Q: The target is a bacterial aspartyl protease: MGITNATLKMKNPVDPSRIFEGIFLVDTGAQYSVLPRRVWEQLGLKPQRTQKFSLADGTVIERPIGSAFVEFKDVESATQVVLGEEGDSAILGVVTLETFGLVMNPFTRELLPAHLML
The starting binder is a nanobody: QVQLVESGGGLVQAGGSLRLSCAASGFTFSIRYMAWFRRAPGKEREFVAAIHVSGPIIFYTDSVKGRFTISRDHAKNTVSLQMNSLRPEDTAVYYCAAQVPRPGGLRRVEDIYWGQGTRVTVSA

A model of the two together, with the target as the first chain:
């Protein structure tokens, strides 16, 4: 059974009492999970670095990267996230899935345990 | 031009084996996953197996686990499906698919390309 969306809790790592719970689009085309501006501002997350992303036409955009605690199905982990702009979607990306030991079958959209090589 | 060409289909008796191959050519962007799907008469196309081209990740649908093995040949940009212990319900047209990510900012565009299919018939 495939999934399109997941309910996540995001928390500020410095102040875990600051929580956002919401629906995120599961998208293996996204390396990083993305928080819309309202979400990461509510959480009080701070930029730690910037990351460049290439568009199909060769245009390069930049977004700040921060850190969050993320809870999915009662399991919590730490992940880097894109601190998105207002128009950016709430996305659950590959880096975050991997912190839960998960991989998505891109054809069926099933989340499955990952067996990663060290 | 982008091309996926399947081969190895045919007629086989139940309990027998076949090996399907899919050769990929003409891709400008790197393929991330290659996969096999099948369409049985009167049914919708269903997922069979997929393999990550450069990593250790492999997926199978439950009904083929232990009987089918997907593998890849890095040098030839090909994927194979070894089908053992074939059953009449495995009768279908088998399609190769390739998932190709392209730049798209925060969300890469993921194109899926399809082959024309190869027919597998498993007689009782």
């Amino acid at each position: 059974m495939g999934i399109t969306n997941a309910t996540l809790k995001m928390k500020n790592p410095v102040d875990p009492s600051r929580i956002f719970e919401g629906i995120f689009l599961v998208d293996t085309g996204a390396q990083y999970s993305v928080l819309p501006r309202r979400v990461w501002e509510q959480l009080g997350l701070k930029p730690q670095r910037t990351q460049k992303f290439s568009l199909a036409d060769g245009t390069v955009i930049e977004r700040p990267i921060g850190s969050a605690f993320v809870e999915f199905k009662d399991v919590e982990s730490a992940t880097q996230v894109v601190l998105g702009e207002e128009g950016d979607s709430a996305i659950l990306g590959v880096v975050t899935l991997e912190t839960f030991g998960l991989v998505m079958n891109p054809f069926t959209r099933e989340l499955l345990p990952a067996h990663l090589m060290l | 031009q982008v091309q996926l060409v399947e081969s190895g289909g045919g007629l086989v008796q139940a309990g027998g084996s076949l090996r399907l191959s899919c050769a990929a050519s003409g891709f400008t962007f790197s393929i991330r996953y290659m996969a096999w799907f099948r369409r049985a008469p009167g049914k919708e196309r269903e997922f069979v197996a997929a393999i990550h081209v450069s990593g250790p990740i492999i997926f199978y649908t439950d009904s083929v686990k232990g009987r089918f093995t997907i593998s890849r040949d890095h040098a030839k940009n090909t994927v194979s499906l070894q089908m053992n212990s074939l059953r009449p319900e495995d009768t279908a047209v088998y399609y190769c698919a390739a998932q190709v990510p392209r730049p798209g900012g925060l969300r890469r565009v993921e194109d899926i390309y399809w082959g024309q299919g190869t027919r597998v018939t498993v007689s009782a």
How does it sit?

A: Its CDR3 runs along target Ser54 to Ala56 and reaches target Asp27 and Gly29. Side chains from all three CDRs and the framework surround target Phe107, while CDR2 covers target Val103. Numbering is sequential along each chain, not an antibody scheme. All structures and binding outcomes here are computed, not measured. Each variant builds on the baseline, the best design so far.

Q: Binder Gly104 makes a backbone hydrogen bond with target Ser54. Is the G104R variant a stronger or weaker binder?

A: Weaker, in the prediction. Arg104 finds no lasting contact, and binder Pro103 and Gly105 also lose their backbone bonds, suggesting that arginine unsettles the loop. The baseline stays.

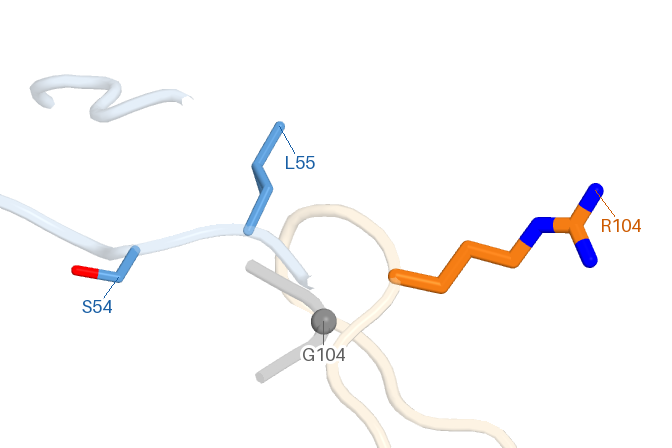
G104R beside target Ser54 and Leu55, with the old residue gray, the new one orange and the target's residues blue. Dashes in these pictures mark polar contacts in a single prediction; the discussion ignores those that don't recur across predictions.

Q: Binder Arg32 bonds to the backbone of target Thr28, and binder Gln99 lies against target Pro106 and Phe107. How much affinity does R32K+Q99I hold?

A: About the same predicted affinity, so neither swap is kept. Both replacements preserve those contacts, which suggests some tolerance, although binder Pro103 leaves the target.

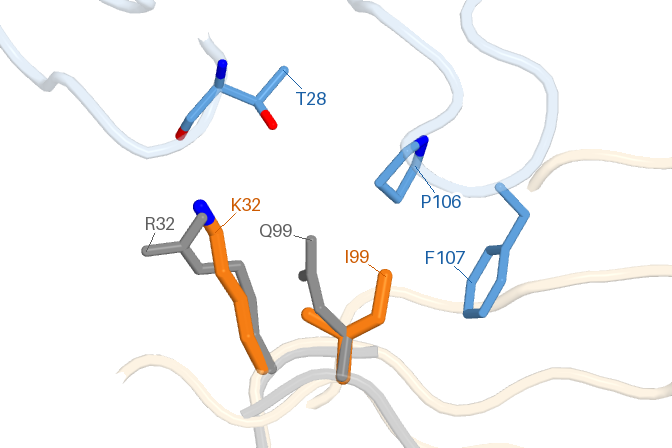
R32K+Q99I with target Thr28, Pro106 and Phe107.

Q: Binder Tyr33 also meets target Pro106 and Phe107. Does Y33W weaken or strengthen the grip?

A: It weakens the modelled grip and is dropped. Tryptophan adds target Val103, but binder Pro103 loses its hold on target Ser54 to Ala56. The larger ring may displace CDR3, though the previous variant absorbed that same loss.

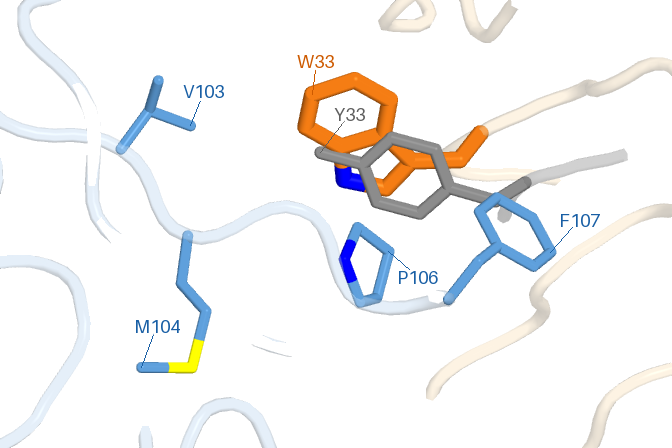
Y33W with target Val103, Pro106 and Phe107.

Q: Binder Ile57 touches target Val103, and binder Gly104 bonds to target Ser54. Is I57K+G104Y harmful or helpful?

A: Roughly neutral as computed, leaving the baseline in place. Lys57 keeps the contact and adds a salt bridge to target Glu98, while Tyr104 loses its bond. A gain and a loss may cancel.

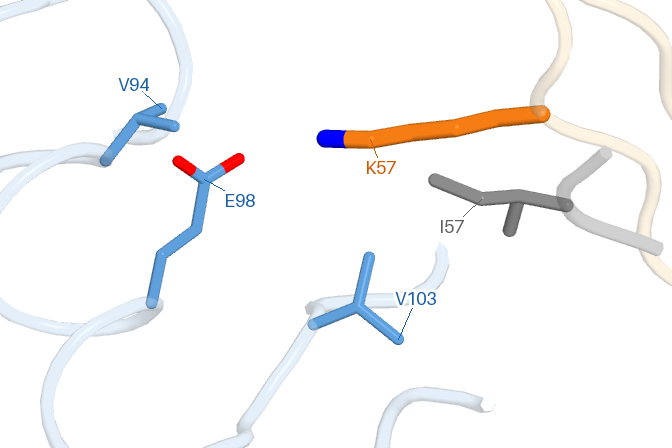
I57K with target Glu98 and Val103.

Q: Binder Tyr33 rests on target Pro106 and Phe107, and binder Glu110 bonds to the backbone of target Gly29. Which way does binding move with Y33L+E110L?

A: Sharply downward in the prediction, so both are discarded. No reliable bound arrangement emerges. Losing either the aromatic ring or the hydrogen-bonding carboxylate could be responsible.

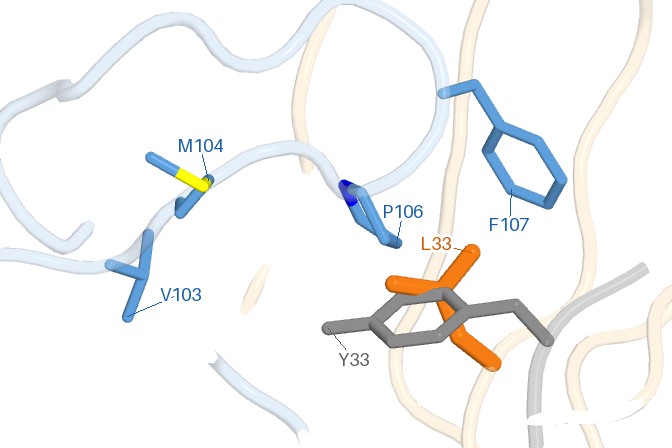
Y33L with target Val103, Pro106 and Phe107.

Q: Binder Phe59 covers target Val103 to Pro106 and Leu112, while binder Pro103 lies along target Ser54 to Ala56. How does F59N+P103L alter recognition?

A: Predicted recognition worsens greatly, and the baseline stands. The binder cannot be placed with confidence. Small, polar asparagine probably suits that largely hydrophobic patch poorly, but losing proline's rigidity may matter too.

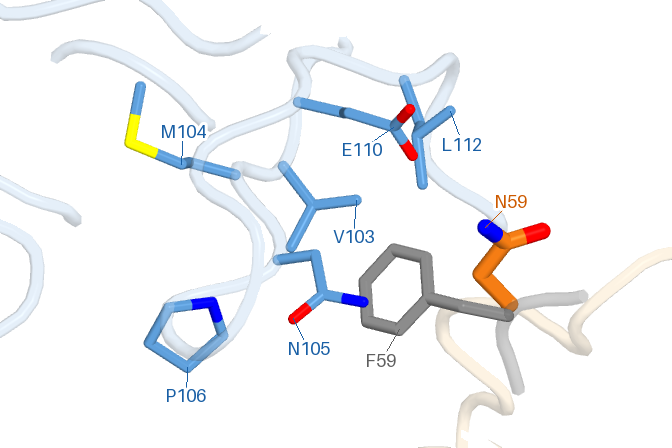
F59N with target Val103 to Pro106 and Leu112.

Q: Neither Phe29 nor Gly55 of the binder touches the target consistently. Is the F29Y+G55R variant stronger or weaker?

A: Much stronger by prediction, and it becomes the baseline. Arg55 forms a salt bridge with Glu98 on a target helix, while Tyr29 makes no regular contact. The charge pair is the likelier cause, though neither swap is tested alone.

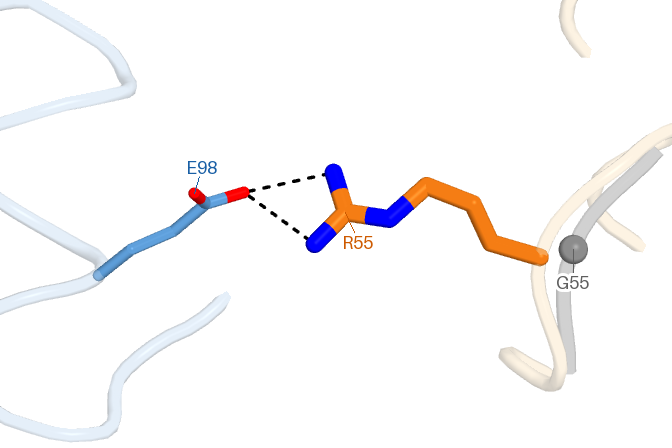
G55R with target Glu98.

Q: Binder Phe59 now covers target Val103 to Asn105 and Leu112, and binder Gly104 still bonds to target Ser54. Does F59N+G104S hold more or less affinity?

A: Far less, as modelled, so it is set aside. The binding mode is again uncertain. Both variants containing F59N fare badly, which points toward the missing ring without isolating it.

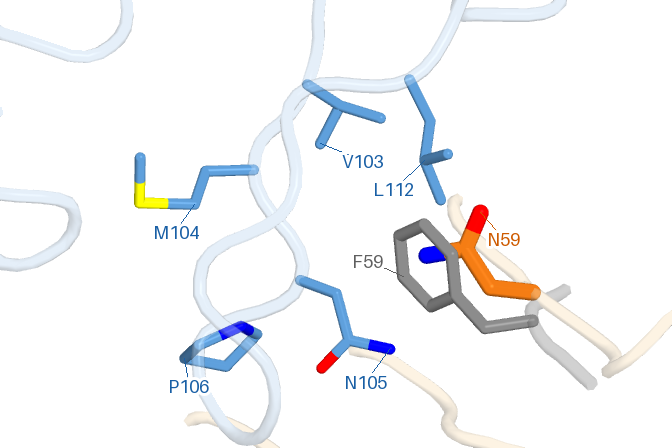
F59N with target Val103, Met104, Asn105 and Leu112.

Q: Binder Arg108 sits against target Gly29, bonding backbone to backbone. Does R108D loosen or tighten the grip?

A: It tightens the predicted grip and joins the baseline. Asp108 makes the same contacts, so they do not explain the gain. A main-chain bond can survive a reversal of side-chain charge.

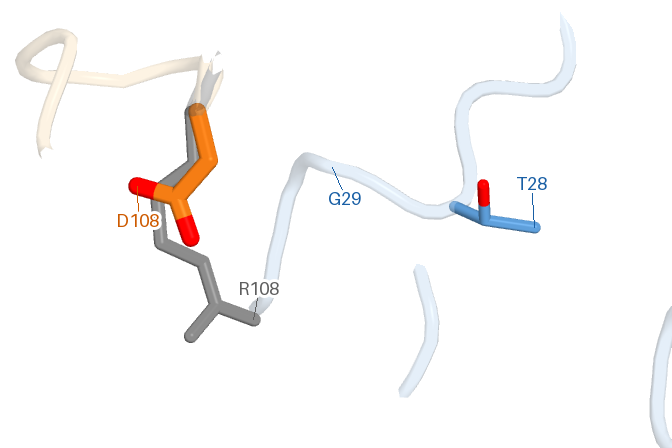
R108D with target Thr28 and Gly29.

Q: Binder Pro101 has no stable contact, while binder Leu106 touches target Val34, Phe53, Ile61, Val82 and Asp88. Does P101L+L106I help or harm the complex?

A: It is predicted to help, and both swaps carry forward. Leu101 grazes target Gly29, Ile106 keeps only target Val34 and Phe53, and binder Arg32 settles against target Thr28. Binder Glu110 loses its bond to target Gly29. The loop may sit more comfortably, but the contacts offer no clear explanation.

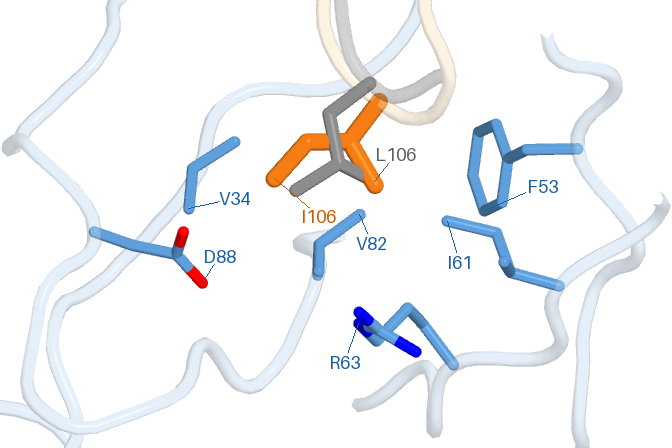
L106I with target Val34, Phe53, Ile61 and Val82.

Q: Binder Gly105 bonds to the backbone of target Ser54, and binder Ile106 meets target Val34 and Phe53. In which direction does G105Y+I106F take binding?

A: Steeply downward, as computed, so the baseline holds. Tyr105 reaches target Leu55, Ile61 and Arg63, and Phe106 touches target Phe53, Arg63, Val82 and Asp88. However, binder positions 103 and 105 lose their backbone bonds. Added bulk seems to pry the loop from the target strand.

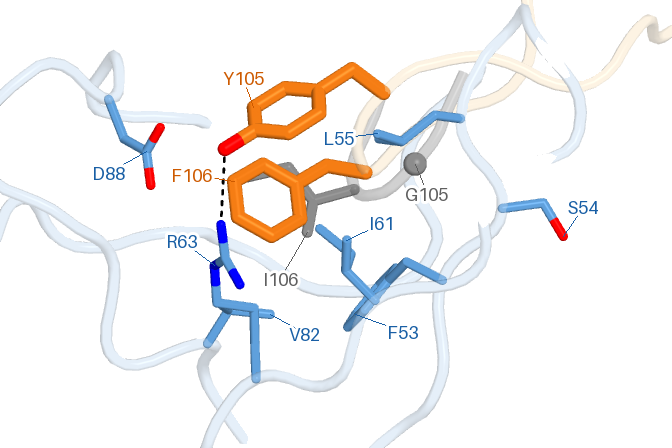
G105Y+I106F with target Phe53, Ser54, Leu55 and Arg63.

Q: Binder Leu101 brushes target Gly29, and binder Pro103 rests on target Ser54 to Ala56. What does L101F+P103F do to recognition?

A: Modelled recognition worsens, and neither is kept. Phe103 preserves the backbone bond to target Ala56, but Phe101 finds no steady partner, and binder Arg32 and Gly104 lose backbone bonds to the target. Either ring might shift the loops.

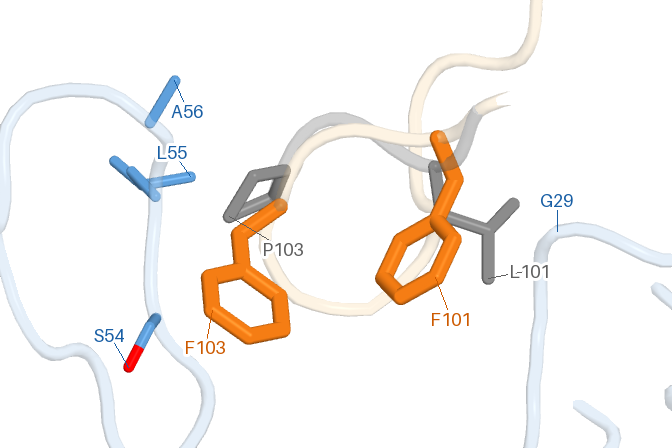
L101F+P103F with target Gly29 and Ser54 to Ala56.

Q: Binder Tyr29 now skims target Ala56, and binder Ile57 leans on target Val103. How does Y29L+I57D compare in strength?

A: It is predicted to be equivalent, so the baseline remains. Leu29 has no persistent contact and Asp57 only just reaches target Val103, suggesting that neither position contributes much.

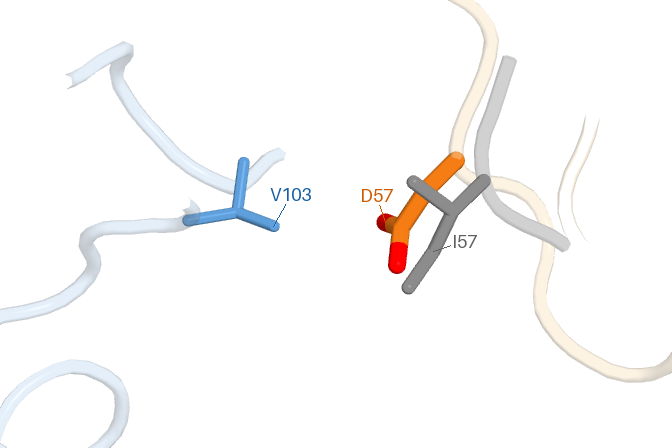
I57D with target Val103.

Q: With binder Tyr29 skimming target Ala56 and binder Gly105 bonded to target Ser54, does Y29D+G105L hold more or less affinity?

A: Much less predicted affinity, and it is dropped. Asp29 makes no regular contact. Leu105 reaches target Ile61, but binder positions 103 to 105 all lose their backbone bonds. Crowding at 105 is the likelier cause.

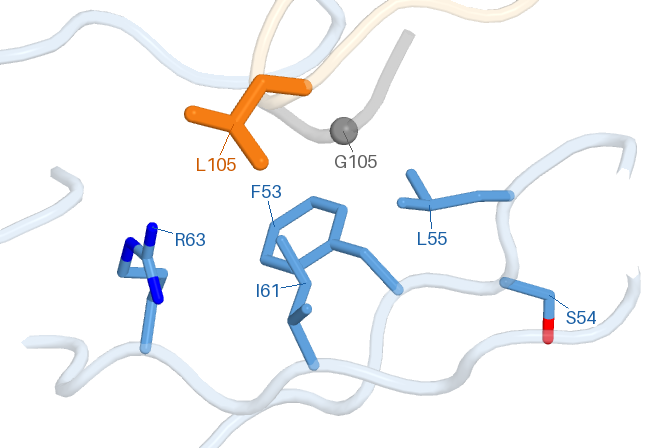
G105L with target Ser54, Leu55 and Ile61.

Q: Binder Phe59 spans target Val103 to Asn105 and Leu112, and binder Ile112 flanks target Phe107. Does F59S+I112T strengthen or weaken the grip?

A: It weakens the computed grip, so the baseline stays. Ser59 only brushes target Asn105 and Leu112, and Thr112 scarcely meets target Phe107. Both smaller, polar residues probably give up hydrophobic burial.

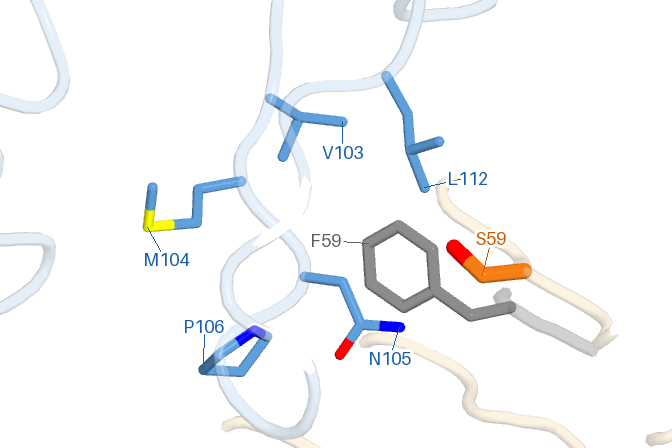
F59S with target Val103, Asn105 and Leu112.

Q: Is G105D alone, at the binder glycine bonded to target Ser54, helpful or harmful?

A: Very harmful in the prediction, and it is discarded. Asp105 lies near the likewise negative target Asp88, and binder positions 103 to 105 lose their backbone bonds. Repulsion may contribute, but the tyrosine and leucine variants suggest a broader need for glycine's small size or flexibility.

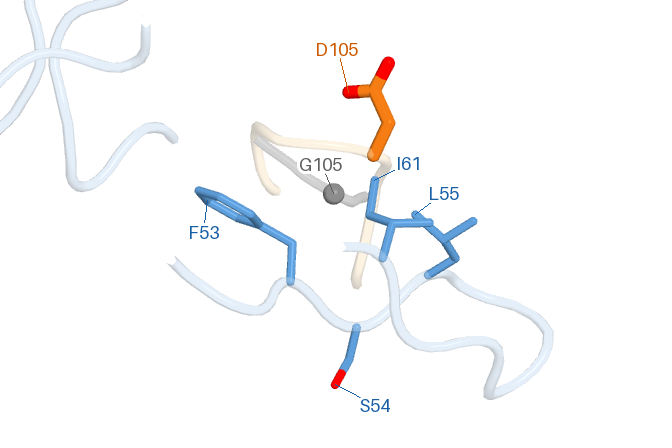
G105D with target Phe53, Ser54, Leu55 and Ile61.

Q: Binder Gln99 touches target Pro106 and Phe107, and binder Gly104 bonds to target Ser54. Which way, if any, does Q99L+G104A move binding?

A: Predicted binding stays about level, so neither is adopted. Leu99 keeps both contacts and Ala104 keeps the bond, so a methyl group apparently fits there.

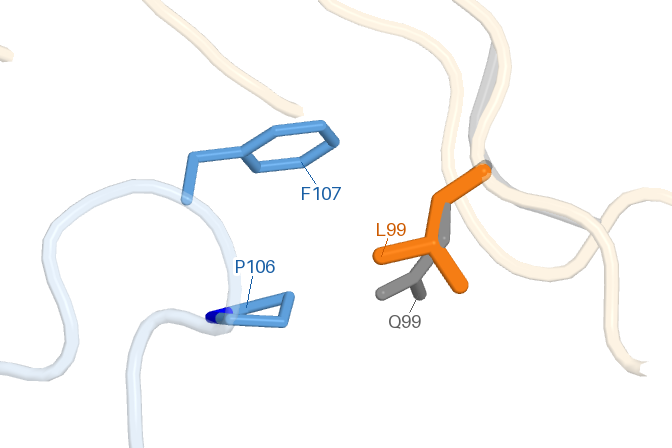
Q99L with target Pro106 and Phe107.

Q: Which design is best overall?

A: The one carrying F29Y+G55R+P101L+L106I+R108D, predicted to bind far better than the start, with a confidently modelled interface.
Its sequence is: QVQLVESGGGLVQAGGSLRLSCAASGFTYSIRYMAWFRRAPGKEREFVAAIHVSRPIIFYTDSVKGRFTISRDHAKNTVSLQMNSLRPEDTAVYYCAAQVLRPGGIRDVEDIYWGQGTRVTVSA

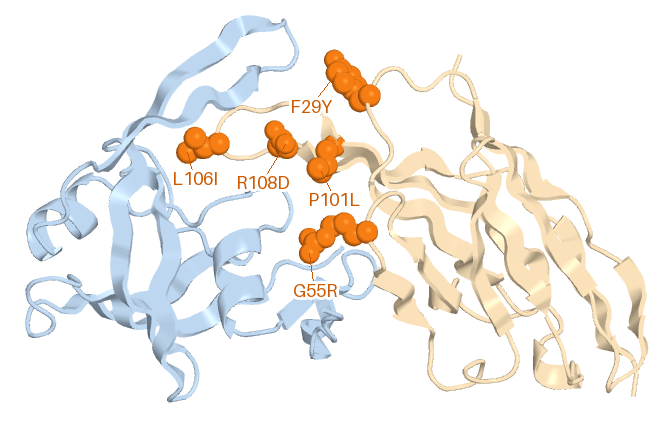
The final complex, with the target pale blue, the binder pale orange and side chains that differ from the start as orange spheres.

Q: What does this target want from a binder?

A: The predictions favor a largely hydrophobic cradle for target Phe107, including binder Tyr33, Phe37, Phe47 and Ile112, with binder Phe59 covering the patch around target Val103. They favor a CDR3 that pairs its backbone with target Ser54 and Ala56, using proline at 103, preferably glycine or alanine at 104, and above all glycine at 105.

The best design also sets binder Ile106 against target Val34 and Phe53, binder Asp108 against target Gly29, and binder Arg55 and Arg107 opposite target Glu98 and Asp27, although Arg107 is never varied. Binder positions 29, 57 and 99 appear tolerant. The predictions discourage bulk or negative charge at binder 105, small polar residues at 59, tryptophan at 33 and arginine at 104. Extra side-chain contacts seem a poor trade for the loop's backbone hydrogen bonds.